Scientist: This site on a bacterial HicA family toxin, from a type II toxin-antitoxin system, mixes oily leucines with positively charged lysines. How does an antibody Fv accommodate both?

The target is MKLSLKIGPSKKMEKLVESVGWTYLRPGPGSHKIFEHPDFNYHISIPYSRKDMDKGMWNKLLKQAGLK

The starting Fv is VH: QVQLVQSGAEVKKPGSSVKVSCKASGGSLYLSVLSWVRQAPGQGLEWMGWIIPLLSTTNYAQKFQGRVIITADESSNTAYMELNSLKSEDTAVYYCAKGDAVIINELEVDVHFDFDIWGQGTMVTVSS VL: DIVLTQTPLSLPVSLGDQASISCRSSQSLLDSDGNTQLHWYLQKPGQSPKLLIYKVSNRASGVPDRFSGSGSGTDFTLKISRVEAEDLGVYFCSQSLEDSSLTFGAGTKLELK

Predicted complex (target, then binder):
Amino acid sequence: MKLSLKIGPSKKMEKLVESVGWTYLRPGPGSHKIFEHPDFNYHISIPYSRKDMDKGMWNKLLKQAGLK
Amino acid sequence: QVQLVQSGAEVKKPGSSVKVSCKASGGSLYLSVLSWVRQAPGQGLEWMGWIIPLLSTTNYAQKFQGRVIITADESSNTAYMELNSLKSEDTAVYYCAKGDAVIINELEVDVHFDFDIWGQGTMVTVSS
Amino acid sequence: DIVLTQTPLSLPVSLGDQASISCRSSQSLLDSDGNTQLHWYLQKPGQSPKLLIYKVSNRASGVPDRFSGSGSGTDFTLKISRVEAEDLGVYFCSQSLEDSSLTFGAGTKLELK
């Protein structure tokens, strides 16, 4: 059954990437958190404390995390 | 593989409440639909409601609307079902069951209500 | 609510028999994506339900190929080609057409003669 996904705050994206095995590694530049995953040869950077993420960044992070 | 482990059996008096827990291991409840289904002794299965933590969405069967509260705590990977104003007819085994919530694009999640993982069940007995 | 009517309610068999269980819905279970949202569960004595078949005919992981599902619209069938002792228990059909109203059939008890 297809249900609507709403773009959410930074904390929602953090929960998403953690749910598929990404773990917090360290702070990043510009108020970001850096995450790592054993199956990926790159890190992902998630903005800190944003209430609403822009659609482009949301989609980019989903793709980088292997969620789409 | 994902497992669901439920809290232990409870004996309750009419008019009281019960809260049953369902802890997941081997996978995240955040990307799941988590449903509660009950079975009275010698009877069939009755759906009570579900939660999808990713969507911050709950839904309750009309029969239980106003008496049931389903929640999830993502930090402990645990879902809860609270049933209020207990009656003898509420004597049953309560199951949690999960399907997958799969992100298919930035606007849609495909939610699978064919439940492939079930908890062991929690007997709740309501008697005077 | 969508009503699922299972027949028979009790099915006595001998081991090695073919078994056939019917589930009929009060309305079509075909969704807007072209999927028919009809599933089958087995509950063995003293155990939780286990998914056997999803979306009419797809066997869940680990389910033997002696189980098959068929049907369309409102009429559905679960077949067991040769009943084994581990197949005894209660079979439930379930529908998930609408996210606000999931329902189960009353169950069919598969038991030895």

Colleague: Every structure and outcome here comes from a model's prediction rather than an experiment. Numbering is sequential along each chain. Binder residues are marked heavy or light, and all others belong to the target.

Scientist: Take tyrosine in place of heavy Leu54, in CDR-H2. The leucine touches Leu5 and Leu16, and its backbone hydrogen-bonds to Lys12.

Colleague: That candidate comes out behind in the prediction, so the starting design remains the template, our best so far. No reliable pose emerges; perhaps the ring is too bulky there.

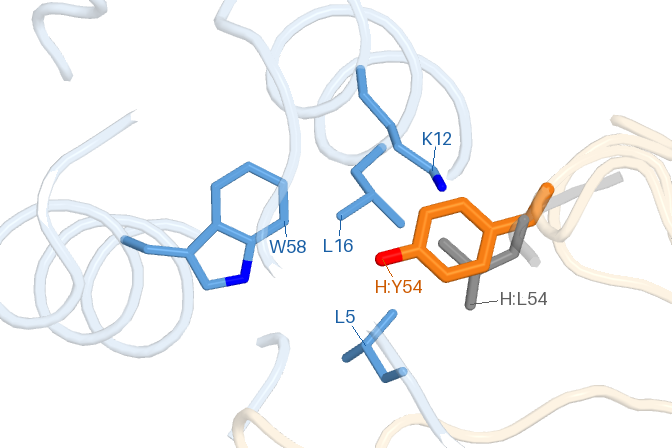
Tyrosine (new, orange) in place of heavy Leu54 (old, gray), with target Leu5, Lys12, Leu16 and Trp58 in blue. These views use one predicted model apiece and draw its polar contacts as dashes; a bond that most other predictions lack is treated as absent in the text.

Scientist: Suppose that edit comes with tyrosine in place of heavy Ser28 and asparagine in place of heavy Tyr30. Both CDR-H1 residues touch Ser19, and heavy Tyr30 also covers Lys15 and Leu16.

Colleague: The modelled interface deteriorates. The pose is uncertain, and since the CDR-H2 edit is unfavorable alone, the other two can't be judged.

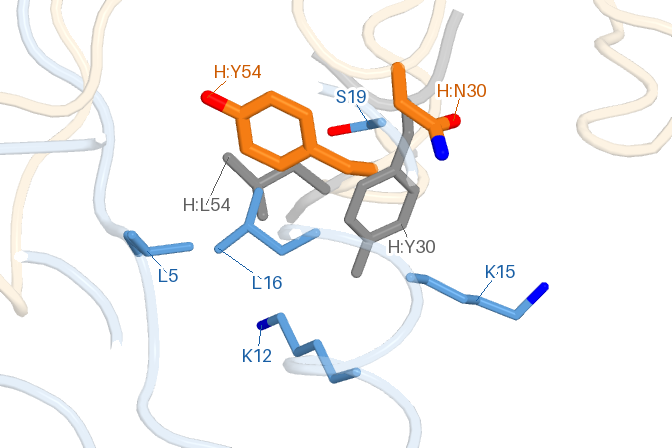
Asparagine in place of heavy Tyr30 and tyrosine in place of heavy Leu54, near target Leu5, Lys15, Leu16 and Ser19.

Scientist: What about isoleucine in place of heavy Glu106 and phenylalanine in place of heavy Leu107, in CDR-H3, plus threonine in place of light Glu98? Heavy Glu106 touches Lys55 and salt-bridges Lys68, heavy Leu107 pairs backbones with Leu5, and light Glu98 grazes Met1.

Colleague: This comes out ahead in the prediction and becomes the template. Heavy Ile106 gives up the salt bridge but lies against Lys55, Trp58 and Asn59. Heavy Phe107 keeps the backbone bond and reaches Lys55, while light Thr98 still only grazes Met1. Nonpolar packing against that helix may explain the gain, though no edit is isolated.

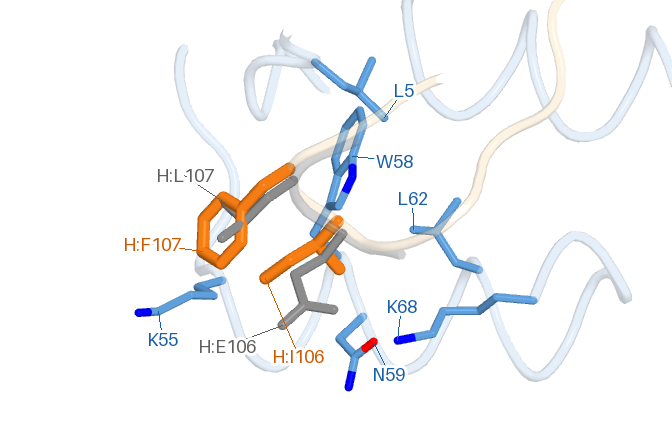
Isoleucine in place of heavy Glu106 and phenylalanine in place of heavy Leu107, near target Lys55, Trp58, Asn59 and Lys68.

Scientist: Consider isoleucine in place of heavy Leu31, which rests on Ser19, with leucine in place of light Ser96, which brushes Met1 from CDR-L3.

Colleague: The modelled interface improves, and both edits enter the template. Heavy Ile31 still meets Ser19, and light Leu96 settles against Met1 as light Asp99 loses that contact. Covering methionine with leucine plausibly helps, but either edit could contribute.

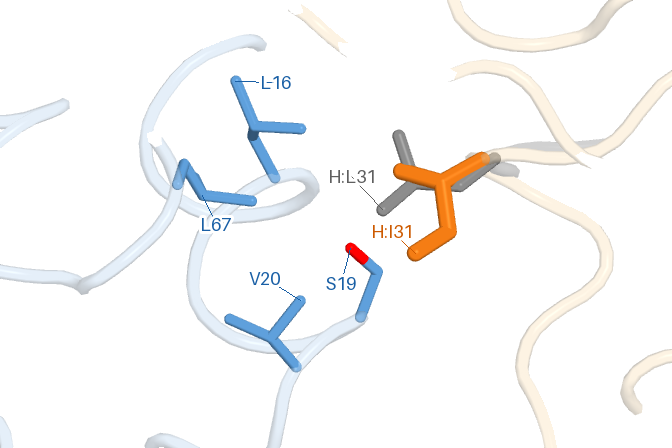
Isoleucine in place of heavy Leu31, with target Leu16, Ser19, Val20 and Leu67.

Scientist: And aspartate in place of heavy Asn105, which only skims Leu5 and Lys68?

Colleague: It comes out ahead in the prediction and is carried forward. Heavy Asp105 forms a salt bridge with Lys68, so the likely benefit is a complementary charge with little change in size. Elsewhere, heavy Phe107 reaches Ile7, heavy Glu108 meets Lys2, and light Asp99 regains Met1.

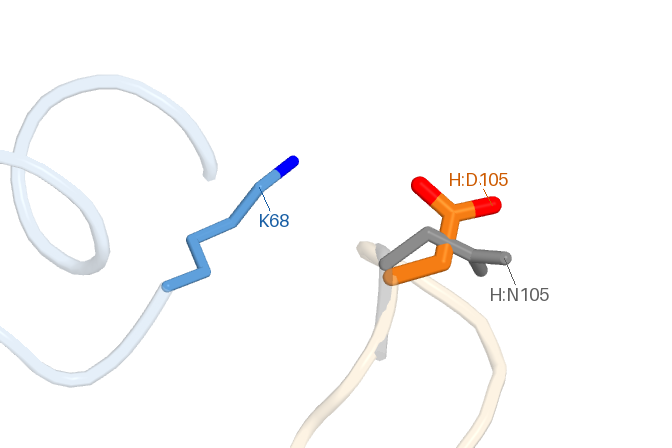
Aspartate in place of heavy Asn105, with target Lys68.

Scientist: How about alanine in place of heavy Ile31 and serine in place of light Leu96? They currently contact Ser19 and Met1, respectively.

Colleague: The modelled interface deteriorates sharply, and the template stands. Both contacts dwindle, and heavy Val109 shifts its packing from Leu3 to Leu5. The shorter side chains probably leave gaps.

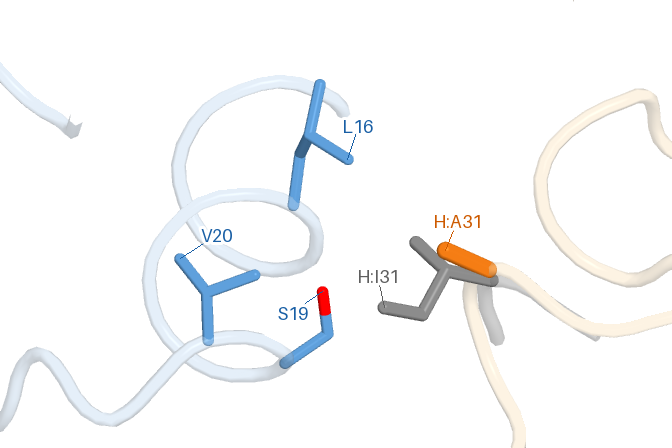
Alanine in place of heavy Ile31, with target Leu16, Ser19 and Val20.

Scientist: Take leucine in place of heavy Ile104, which touches Lys2, and methionine in place of heavy Phe107, which lies on Ile7 and Lys55 and pairs backbones with Leu5.

Colleague: That candidate falls behind in the prediction. The Lys2 contact and backbone bond survive, and heavy Ile103 gains Leu67, but methionine misses Ile7 and Lys55, and heavy Asp105 loses its salt bridge. The ring may supply packing that neither methionine nor the original leucine offers, though the edits aren't separated.

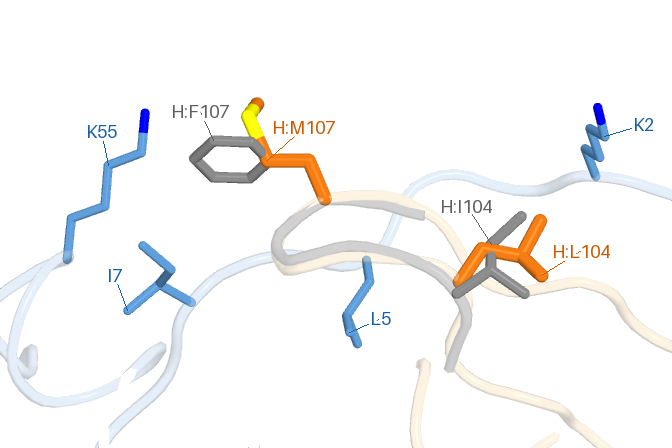
Methionine in place of heavy Phe107 and leucine in place of heavy Ile104, with target Lys2, Leu5, Ile7 and Lys55.

Scientist: What of phenylalanine in place of heavy Tyr30, asparagine in place of heavy Leu54, and histidine in place of light Leu96? The tyrosine covers Lys15, Leu16 and Ser19, heavy Leu54 touches Leu5 and Leu16, and light Leu96 meets Met1.

Colleague: It comes out far behind in the prediction, with no dependable pose. Making two nonpolar contacts polar could be costly, but the blame can't be divided.

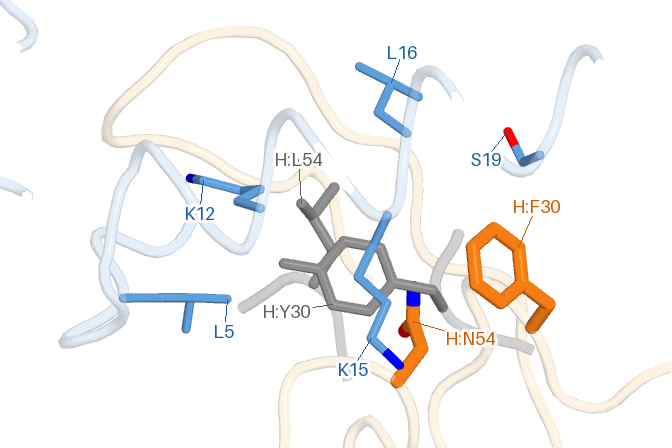
Phenylalanine in place of heavy Tyr30 and asparagine in place of heavy Leu54, near target Leu5, Lys15, Leu16 and Ser19.

Scientist: Consider proline in place of heavy Ile103, valine in place of heavy Ile104, and phenylalanine in place of heavy Asp110. Heavy Ile103 sits among Leu5, Leu16 and Leu62, heavy Ile104 touches Lys2, and the aspartate hydrogen-bonds to Met1's backbone.

Colleague: The modelled interface deteriorates greatly. Proline only brushes Leu5, Leu16 and Leu67, and valine holds no lasting contact. Phenylalanine rests on Met1 and Lys2 without the hydrogen bond. That new packing presumably can't repay the losses, and proline may also distort the loop.

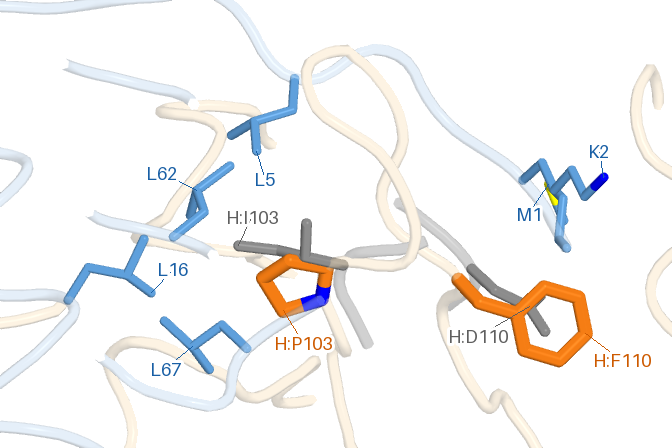
Proline in place of heavy Ile103 and phenylalanine in place of heavy Asp110, with target Met1, Lys2, Leu5, Leu16 and Leu62.

Scientist: What happens with just leucine in place of heavy Ile31, the residue against Ser19?

Colleague: The reversion comes out behind in the prediction. Leucine still touches Ser19, while light Asp99 loses Met1. Isoleucine's branching may fit better, but the local contacts don't explain the difference.

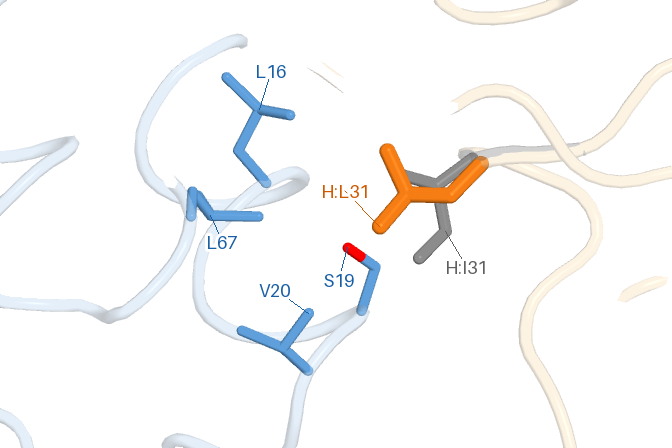
Leucine in place of heavy Ile31, with target Leu16, Ser19, Val20 and Leu67.

Scientist: And asparagine in place of heavy Val111, which touches Leu3 and pairs backbones with Met1?

Colleague: The modelled interface deteriorates severely, leaving no trustworthy pose. Valine favors an extended backbone and suits a neighboring leucine, so a polar amide may undermine both pairing and packing.

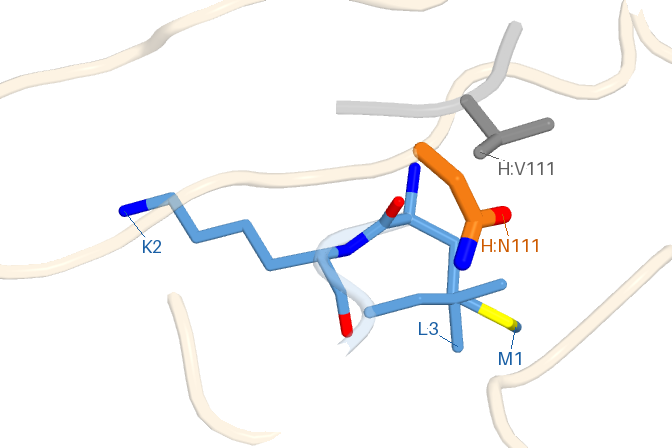
Asparagine in place of heavy Val111, overlaid on the template's pose with target Met1, Lys2 and Leu3.

Scientist: Suppose we have asparagine in place of heavy Tyr30, which spans Lys15, Leu16 and Ser19, and alanine in place of light Leu96, which contacts Met1.

Colleague: That lands far behind in the prediction. The binder can't be placed reliably, so I can only suspect that the smaller side chains cover too little surface.

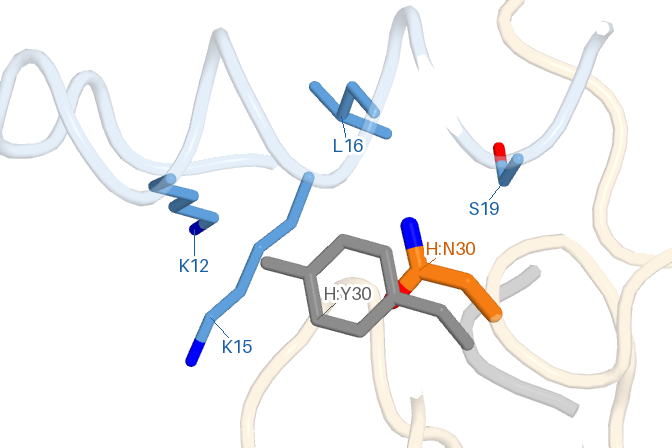
Asparagine in place of heavy Tyr30, with target Lys12, Lys15, Leu16 and Ser19.

Scientist: How does aspartate in place of heavy Leu54 fare? The leucine touches Leu5 and Leu16, with Lys12 and Lys15 nearby.

Colleague: It comes out far behind in the prediction, its pose unresolved. Despite those lysines, the position seems to need a medium-sized nonpolar side chain, which also fits the tyrosine and asparagine candidates.

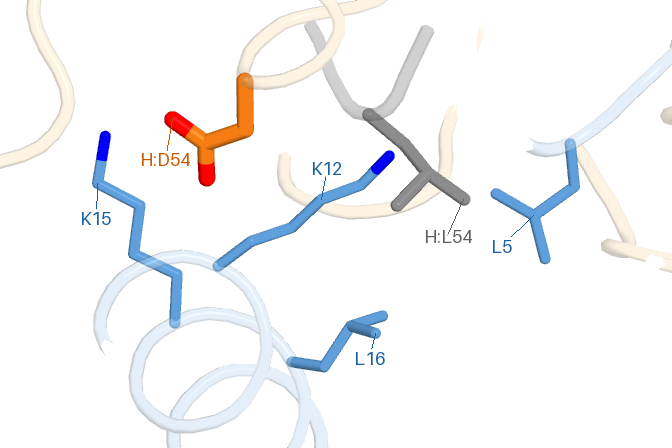
Aspartate in place of heavy Leu54, overlaid on the template's pose with target Leu5, Lys12, Lys15 and Leu16.

Scientist: Take phenylalanine in place of heavy Tyr30, over Lys15, Leu16 and Ser19, with serine in place of heavy Ile103, against Leu5, Leu16 and Leu62.

Colleague: The modelled interface deteriorates steeply. Phenylalanine keeps the tyrosine's contacts, but serine makes no stable ones, and other residues lose packing on Met1, Lys2 and Leu3. Vacating the leucine cluster is the likelier cause, although the missing tyrosine hydroxyl may matter too.

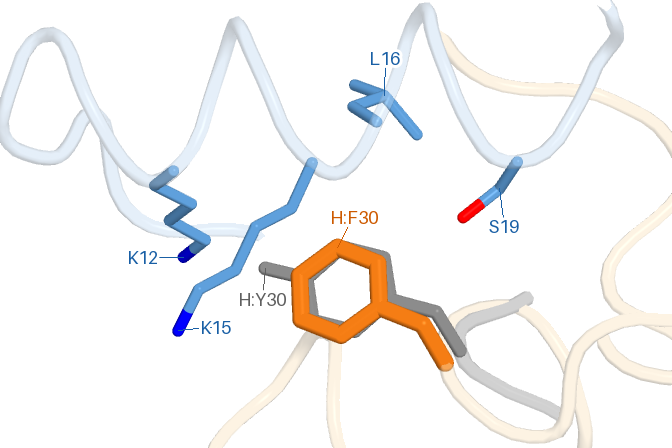
Phenylalanine in place of heavy Tyr30, with target Lys12, Lys15, Leu16 and Ser19.

Scientist: What about tyrosine in place of heavy Val109 and serine in place of heavy Phe113? The valine meets Leu3 through packing and a backbone bond, and the phenylalanine rests on Met1.

Colleague: This candidate comes out far behind in the prediction and has no convincing pose. Tyrosine might crowd the paired strands, or serine might leave Met1 exposed.

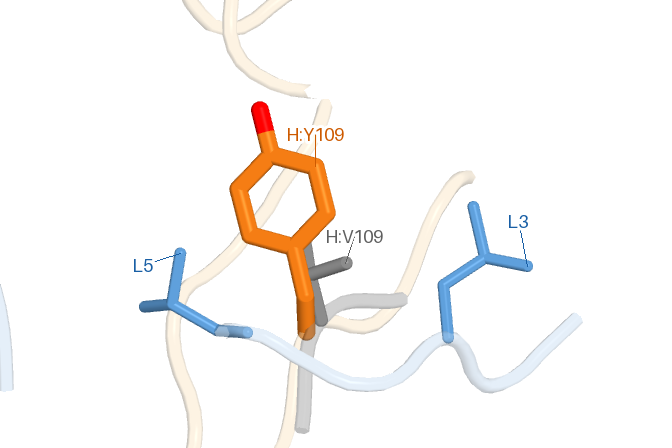
Tyrosine in place of heavy Val109, with target Leu3 and Leu5.

Scientist: Which design leads overall?

Colleague: The template carrying heavy Ile31, heavy Asp105, heavy Ile106, heavy Phe107, light Leu96 and light Thr98. It comes out far ahead of the start in the prediction, with moderate confidence in its interface.

Its sequence is VH: QVQLVQSGAEVKKPGSSVKVSCKASGGSLYISVLSWVRQAPGQGLEWMGWIIPLLSTTNYAQKFQGRVIITADESSNTAYMELNSLKSEDTAVYYCAKGDAVIIDIFEVDVHFDFDIWGQGTMVTVSS VL: DIVLTQTPLSLPVSLGDQASISCRSSQSLLDSDGNTQLHWYLQKPGQSPKLLIYKVSNRASGVPDRFSGSGSGTDFTLKISRVEAEDLGVYFCSQLLTDSSLTFGAGTKLELK

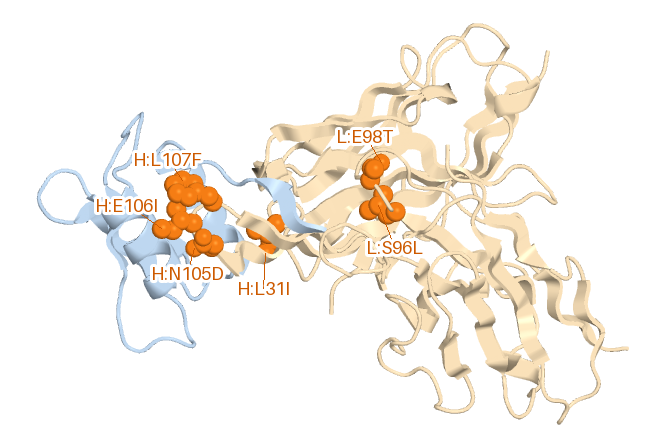
The whole final complex, with the target pale blue, the binder pale orange, and side chains that differ from the start as orange spheres.

Scientist: So what does this target want from a binder?

Colleague: The predictions favor a CDR-H3 that pairs backbones with Leu5, Leu3 and Met1 through heavy Phe107, heavy Val109 and heavy Val111. They favor branched nonpolar side chains on the target's leucines, as with heavy Leu54 and heavy Ile103, and isoleucine at heavy position 31. Among charges, they reward heavy Asp105 facing Lys68.

On evidence from combined edits only, they also favor keeping aromatic heavy Tyr30, setting heavy Ile106 and heavy Phe107 against Lys55, and covering Met1 with light Leu96 and heavy Phe113. They disfavor polar or charged groups against the leucines, tyrosine at heavy position 54, and combinations that shrink the side chains doing the packing.